The target is a nucleotidyltransferase domain-containing protein from a Candidatus Woesearchaeota archaeon.

Target sequence: MEGAIANANTEKNRVLQKLPGFVRKVVEDIKKNEKVVAIILFGSWTKGRVTPLSDIDLAVIIKEPDPKTEAEIGSMCSRMIDISLFHKLPVYIQHSILKDGIVLYLKKEDEDFYKEVVLKVIRNYLEMEWIYRKRLKEVFG

Starting minibinder: MTEEFVKFVNEVFKYVDKQLDKIFNKDDKDEDEVSEKLSELIDKVEELHDDFFEIMFKSFGIDDQ

Modelled complex:
């Protein structure tokens, strides 16, 4: 029991500790849903465009999504926290989140699922970029 | 052309799968470390894609519009 508490205090401190306490509270509430695989910080916070009015953007990866789970997770937003369901985002946004986002939580038991999400997004992104670049070459040479 | 792209995608998946295994099989990893390693991996995938596309451009040329 004591070892687990000490590990929690020392292992996950860098970015999550820098976030306001109400953000950490929302992250902890989202984690309680057993279908949540990961919570990823993205958007202006990760790109250095933070202003006093900036919202905090959280992407949530869930397994086996259903309307009830989606509604429950989506309702956990607050005045300054936007929650996005990762599977509903456009491919270029999914790719950007995986590349530049900061993982705040990753469920250890679901690491295989997370790997599958990464592979799927990479494939979709490569296919999208291949088509786009071919069309640019056909138009502009 | 489609055949070459499919082969490229398959080779990238094989590479990414191995790298993901390295990221997640490391003892005492934390979420910040996962974020950093995944960013590096995706940068490399983008580099491989750029290189592949450049090779295809040189090999097949660009139609003059």
């Amino acid at each position: 029991m004591e070892g687990a508490i000490a590990n929690a205090n020392t292992e996950k401190n860098r970015v999550l500790q820098k976030l306001p306490g109400f953000v950490r509270k929302v992250v902890e509430d989202i984690k309680k849903n057993e279908k949540v695989v990961a919570i990823i910080l993205f958007g202006s916070w990760t790109k250095g465009r933070v202003t006093p009015l900036s919202d905090i953007d959280l992407a949530v990866i869930i397994k086996e999504p259903d309307p009830k789970t989606e509604a429950e997770i989506g309702s956990m937003c607050s005045r300054m926290i936007d929650i996005s369901l990762f599977h509903k985002l456009p491919v270029y946004i999914q790719h950007s989140i995986l590349k530049d986002g900061i993982v705040l939580y990753l469920k250890k038991e679901d690491e295989d699922f997370y790997k599958e999400v990464v592979l799927k997004v990479i494939r979709n992104y490569l296919e999208m970029e291949w088509i786009y670049r071919k069309r640019l070459k056909e138009v502009f040479g | 052309m489609t055949e070459e792209f499919v082969k490229f995608v398959n080779e990238v998946f094989k590479y990414v799968d191995k790298q993901l295994d390295k990221i997640f099989n490391k003892d005492d990893k934390d979420e910040d470390e996962v974020s950093e390693k995944l960013s590096e991996l995706i940068d490399k995938v983008e580099e491989l894609h750029d290189d592949f596309f450049e090779i295809m451009f040189k090999s097949f040329g660009i139609d003059d519009q």

All structures here are computed, and every gain or loss in binding reflects how a prediction model scores the interface, not a measurement.

What does F24L/L38Q/F57V do to the starting binder? It brings a large predicted loss, and the start remains the working design. In the starting complex, binder F24, on the first helix, nestles among target L106, E111, Y114 and K115. On the second helix, L38 meets target L98, Y114 and V118, and F57 rests against target K137. The variant cannot be placed reliably, so its contacts are unknown. Shrinking two aromatics and putting a polar amide in a greasy spot could each hurt, but their effects can't be separated.

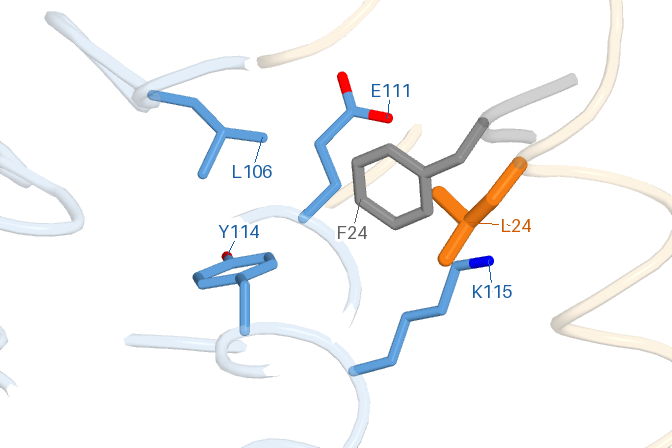
F24L near target L106, E111, Y114 and K115, with the variant laid onto the earlier pose; in close-ups the old side chain is gray, the new one orange and target residues blue. Only one of the repeated predictions is pictured each time, with dashes for its possible hydrogen bonds; the text goes by what most predictions agree on, which may be fewer bonds.

How about I62M, near the end of the binder's second helix? The score holds level, and the change is not kept. Isoleucine touches target K137, while the more flexible methionine finds no lasting partner, so that contact seems to matter little.

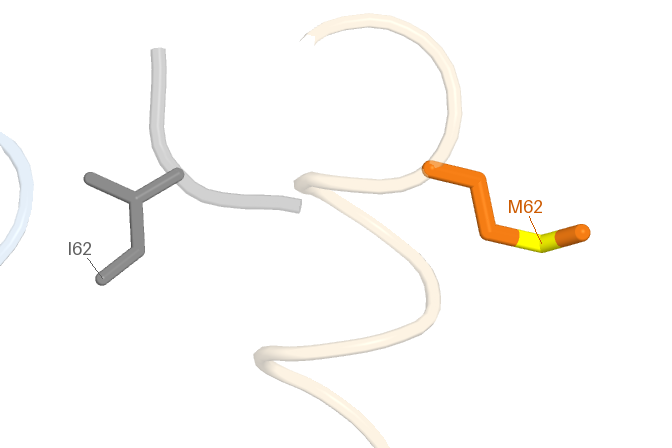
I62M, with the old binder laid onto the new pose and no target residue close enough to draw.

Where does F24Y/K29E/F53I land? Far below the working design, and it is discarded. Again the model has no dependable placement for the variant. Tyrosine adds a hydroxyl to the ring beside target L106 and Y114. Binder K29, in the loop between the helices, lies near target K108 and forms a salt bridge with target E111, a pairing glutamate cannot keep. Binder F53 lies against target W130, R133 and K134, and isoleucine offers less surface. Any of these could contribute.

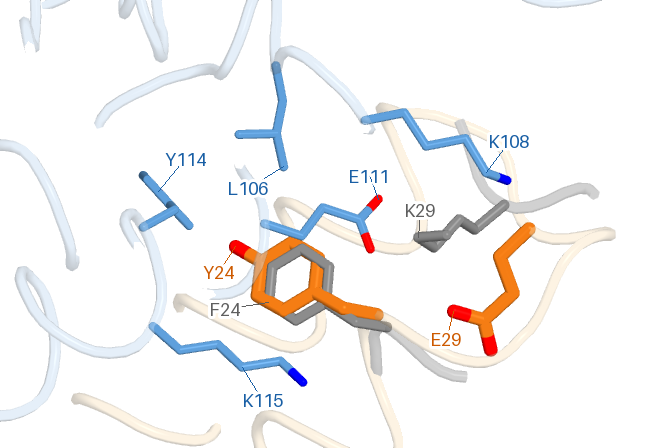
F24Y and K29E laid onto the earlier pose, with target L106, K108, E111, Y114 and K115.

What comes of V9K/E31K/F57L? A clear predicted loss, so the working design stands. On the binder's first helix, position 9 trades contact with target R123 for a salt bridge to target E127. At the start of the second helix, E31 lies along target V103, L104 and Y105, whereas lysine reaches only L104. Binder L57 still touches target K137, but binder E46 loses its hydrogen bond to target H95. The new salt bridge apparently fails to make up for what is given away.

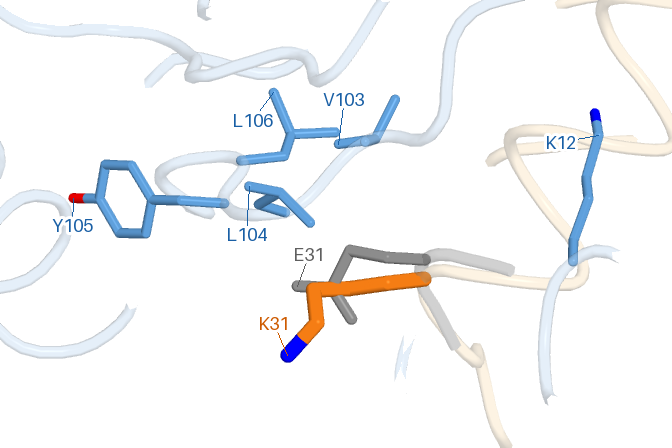
E31K beside target K12, V103, L104, Y105 and L106.

Does D63S make a difference? This trial scores about even and is set aside. Position 63 is near the binder's C-terminus, where neither aspartate nor serine holds a contact with the target.

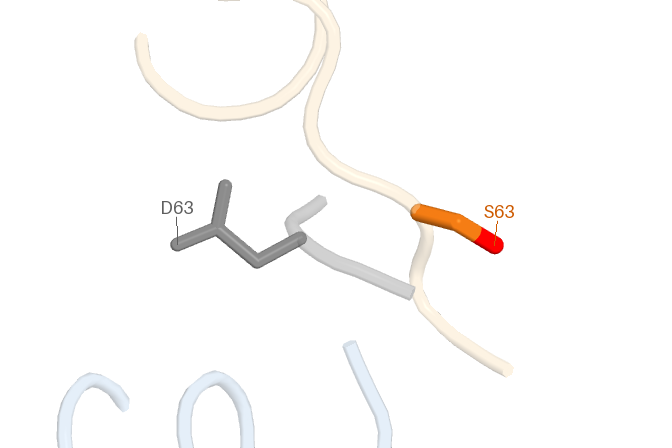
D63S, with the old binder laid onto the new pose and no target residue within drawing range.

And E31L? It scores clearly above the start and becomes the working design. The binder's glutamate lay along a target strand at V103, L104 and Y105, and leucine keeps to V103 and Y105. The gain therefore seems to come from the kind of contact: valine and a tyrosine ring offer a largely nonpolar surface, which leucine can cover without the cost of pulling a charge away from water. That also fits the poor showing of lysine here, although it came with other changes.

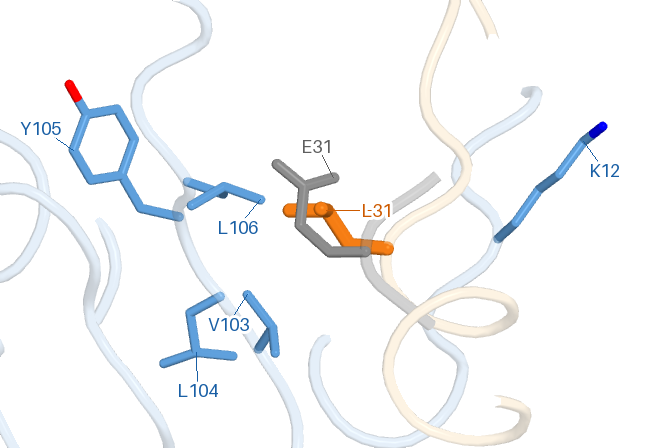
E31L beside target K12, V103, L104, Y105 and L106.

What happens with N25G in the binder's loop? There is no appreciable predicted gain or loss, and asparagine stays. Neither residue engages the target. Some way off, binder V9 picks up a contact with target L126, to no visible benefit.

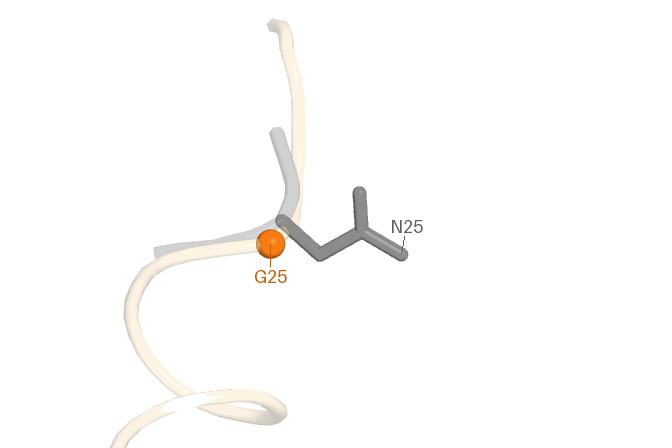
N25G, with no target residue near enough to show.

What about I42F, in the middle of the binder's second helix? It ties with the working design and is not adopted here. Isoleucine sits against target H95, L98 and K99. Phenylalanine keeps those neighbours and extends to target V118 and I122. The site evidently has room for a ring, but the extra reach alone brings no predicted gain.

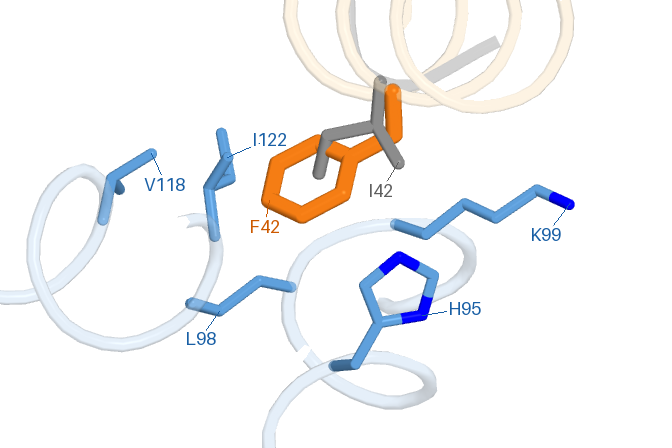
I42F among target H95, L98, K99, V118 and I122.

How does S39T fare? The score is essentially unchanged, so serine remains. Binder S39, on the second helix, makes a hydrogen bond to the backbone of target K99. Threonine also carries a hydroxyl and makes the same bond, and its added methyl seems to be of little consequence.

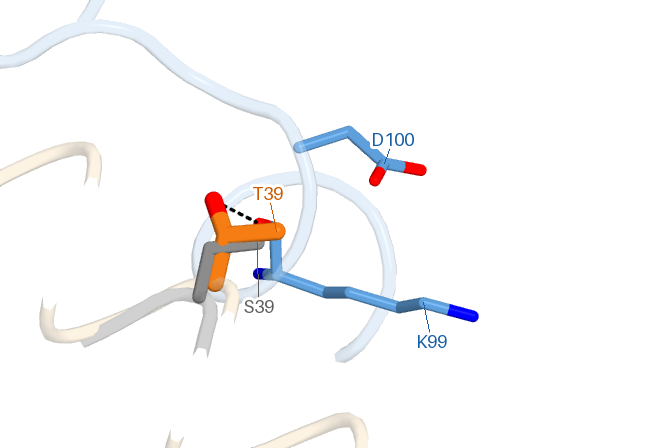
S39T next to target K99 and D100.

What is the effect of F8R, on the binder's first helix? The variant scores plainly below the working design and is dropped. Phenylalanine only grazes target L126, and arginine has no stable contact. Farther away, binder H49 loses touch with target E129 and R133, while binder D30 and D32 gain salt bridges to target R14. So slight a direct contact hardly explains the loss. Perhaps the ring helps hold the binder's helices in position, and a charged replacement lets them shift.

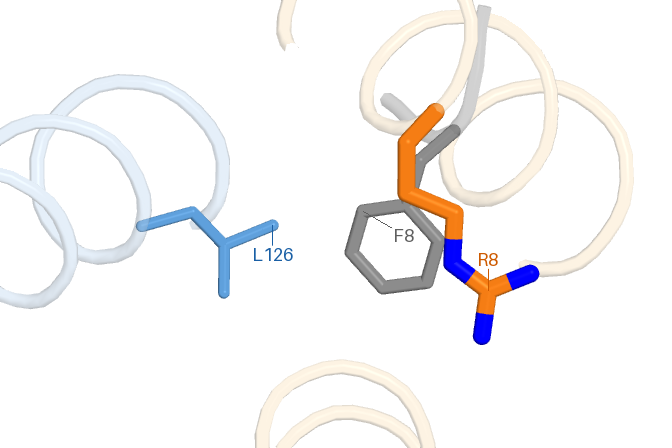
F8R and target L126.

What does F13L/I42F/I62M yield? A clear predicted gain, and all three changes enter the working design. On the binder's first helix, F13 touches target L119 and R123, and leucine keeps both while adding I122. Binder F42 again reaches target V118 and I122, M62 again lets go of target K137, and binder V9 gains target L126.

Positions 13 and 42 now approach target I122 from different helices, which may make a snugger hydrophobic core. Since I42F and I62M were each neutral alone, F13L is a tempting explanation. It is never tested by itself, though, and the gain may depend on the combination.

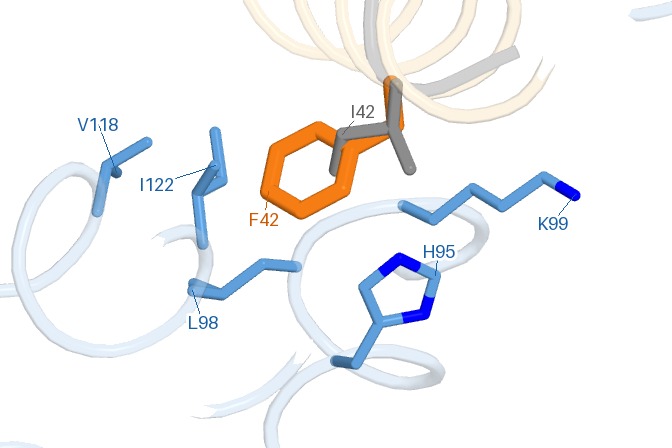
I42F with target H95, L98, K99, V118 and I122.

Does D32E, early in the binder's second helix, move the score? Not noticeably, and it is left out. Aspartate only brushes target N13 and I102, while the longer glutamate meets target V15. Binder D17 also comes into contact with target L119. The charge is the same, and the rearrangement at this edge appears unimportant.

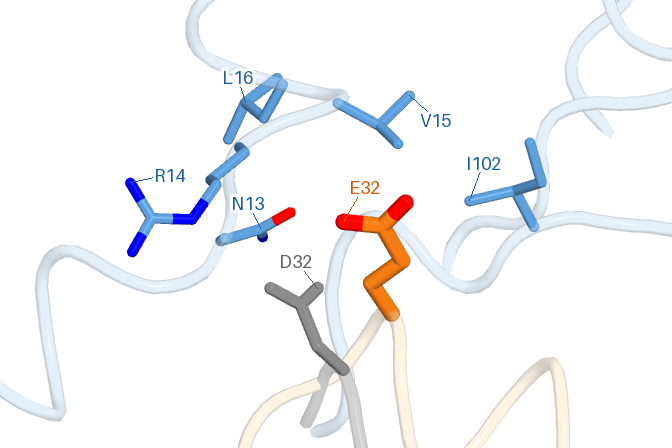
D32E near target N13, R14, V15, L16 and I102.

How does the model take L20W/D43W/V45F? The predicted loss is large, and none of the changes is kept. On the binder's first helix, L20 fits against target K115, V118 and L119; tryptophan gains Y114 but leaves L119. On the second, W43 still touches target K99 but cannot make aspartate's salt bridge, and F45 adds target Y125 to valine's contacts with I122 and L126.

The effects spread. Target K115 loses its salt bridge to binder D21 and its contact with binder F24, pairing with binder D17 instead, and binder E46 no longer rests against target H95. The added bulk probably crowds a well-filled interface, though no single change can be blamed.

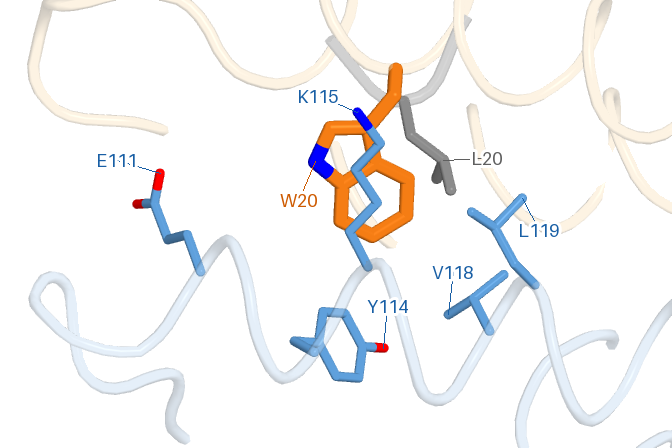
L20W among target E111, Y114, K115, V118 and L119.

What of Q65T, the binder's C-terminal residue? It scores on a par with the working design, which stays as it is. The tail makes no persistent target contact with either polar side chain.

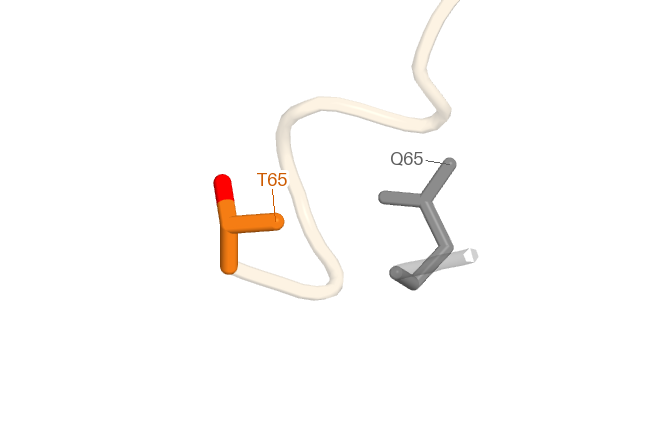
Q65T, with the old binder laid onto the new pose and no target residue close enough to appear.

Where does V12I/E36L/F57Y leave things? About level, so these changes are passed over. On the binder's first helix, I12 meets target L126 just as valine does. On the second, position 36 stays clear of the target as glutamate or leucine, and Y57 preserves the contact with target K137. Binder M62 newly touches target W130. The contacting positions keep much of their chemistry, which may be why so little changes.

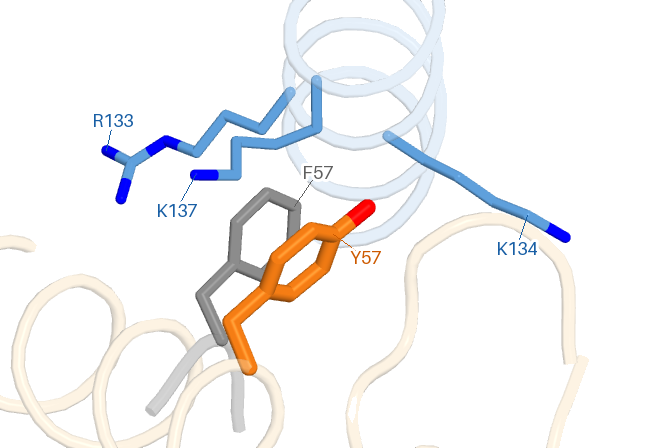
F57Y beside target R133, K134 and K137.

What follows from F42L? Neither a predicted gain nor a loss, and phenylalanine is retained. Binder L42 still meets target H95, L98, K99 and I122 but falls short of V118, and binder E46 loses its hydrogen bond to H95. Together with the earlier tie between isoleucine and phenylalanine, this suggests the site accepts a range of sizeable hydrophobic side chains.

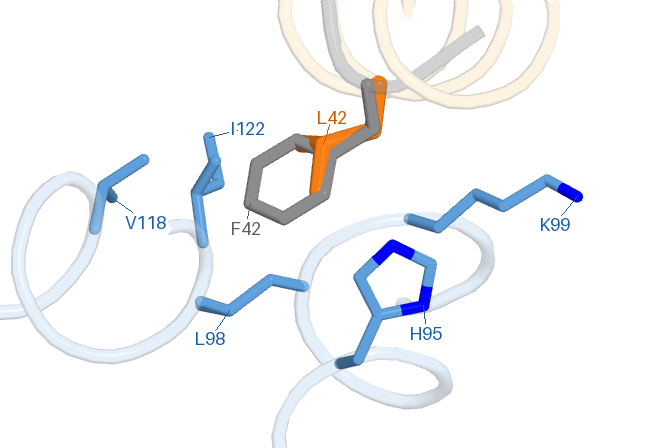
F42L among target H95, L98, K99, V118 and I122.

What does E46A do on the binder's second helix? The score barely moves, and glutamate stays. Binder E46 lies against target H95 and K99, with a hydrogen bond to the first and a salt bridge to the second, and alanine gives all of this up. Such polar pairs may earn little more than the water contacts they replace, and binder D43 offers K99 another partner.

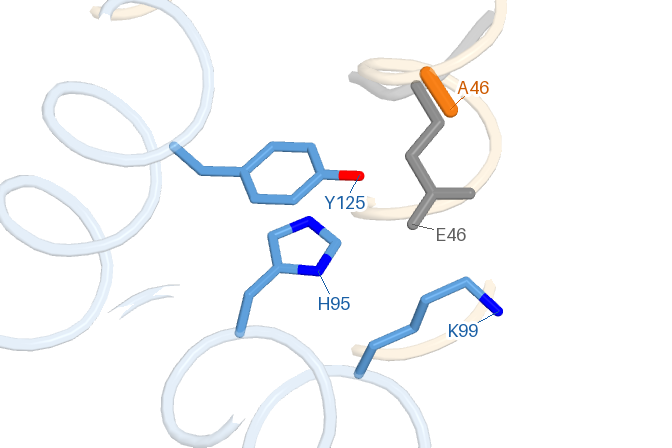
E46A near target H95, K99 and Y125.

The best design overall is F13L/E31L/I42F/I62M, which scores far above the start and has a confidently predicted interface.

Final sequence: MTEEFVKFVNEVLKYVDKQLDKIFNKDDKDLDEVSEKLSELFDKVEELHDDFFEIMFKSFGMDDQ

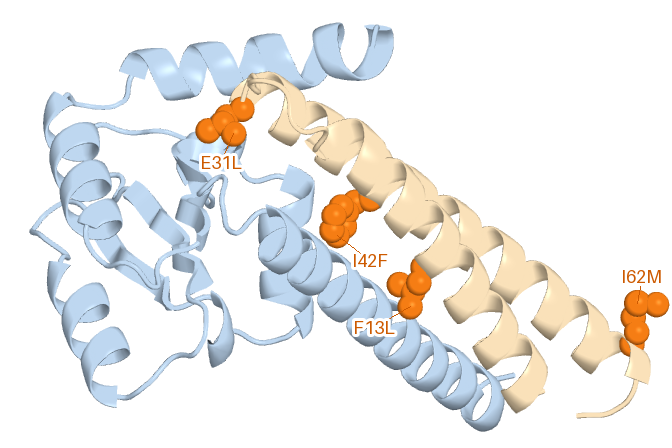
The final complex, with the target pale blue, the binder pale orange and the side chains that differ from the start as orange spheres.

For this target, the predictions favor two helices that lay well-fitted hydrophobic side chains along its helical surface. Binder V9, V12, L13, V16, L20, F42 and V45 cover target V118, L119, I122 and L126. At one end, binder F24 and L38 meet target Y114; at the other, binder F5, F52, F53 and M56 surround target W130. The clearest single preference is for nonpolar leucine over glutamate at binder position 31, against target V103 and Y105. Leucine at 13 belongs to a favored combination, and position 42 tolerates isoleucine, leucine or phenylalanine.

Around this core, the modelled binder pairs D21 with target K115, K29 with target E111, D43 with target K99 and D50 with target R133, while S35 and S39 hydrogen-bond to the target's backbone. None is removed in isolation, and the indifference to E46A shows that a convincing polar contact can be dispensable. Binder positions 25, 62, 63 and 65 show little preference among the residues tried.

The predictions argue against replacing binder F8 with arginine. With less certainty, because these changes came in groups, they also discourage lysine at 9 and 31, large aromatics at 20, 43 and 45, and disturbing F24, K29, L38 or F53.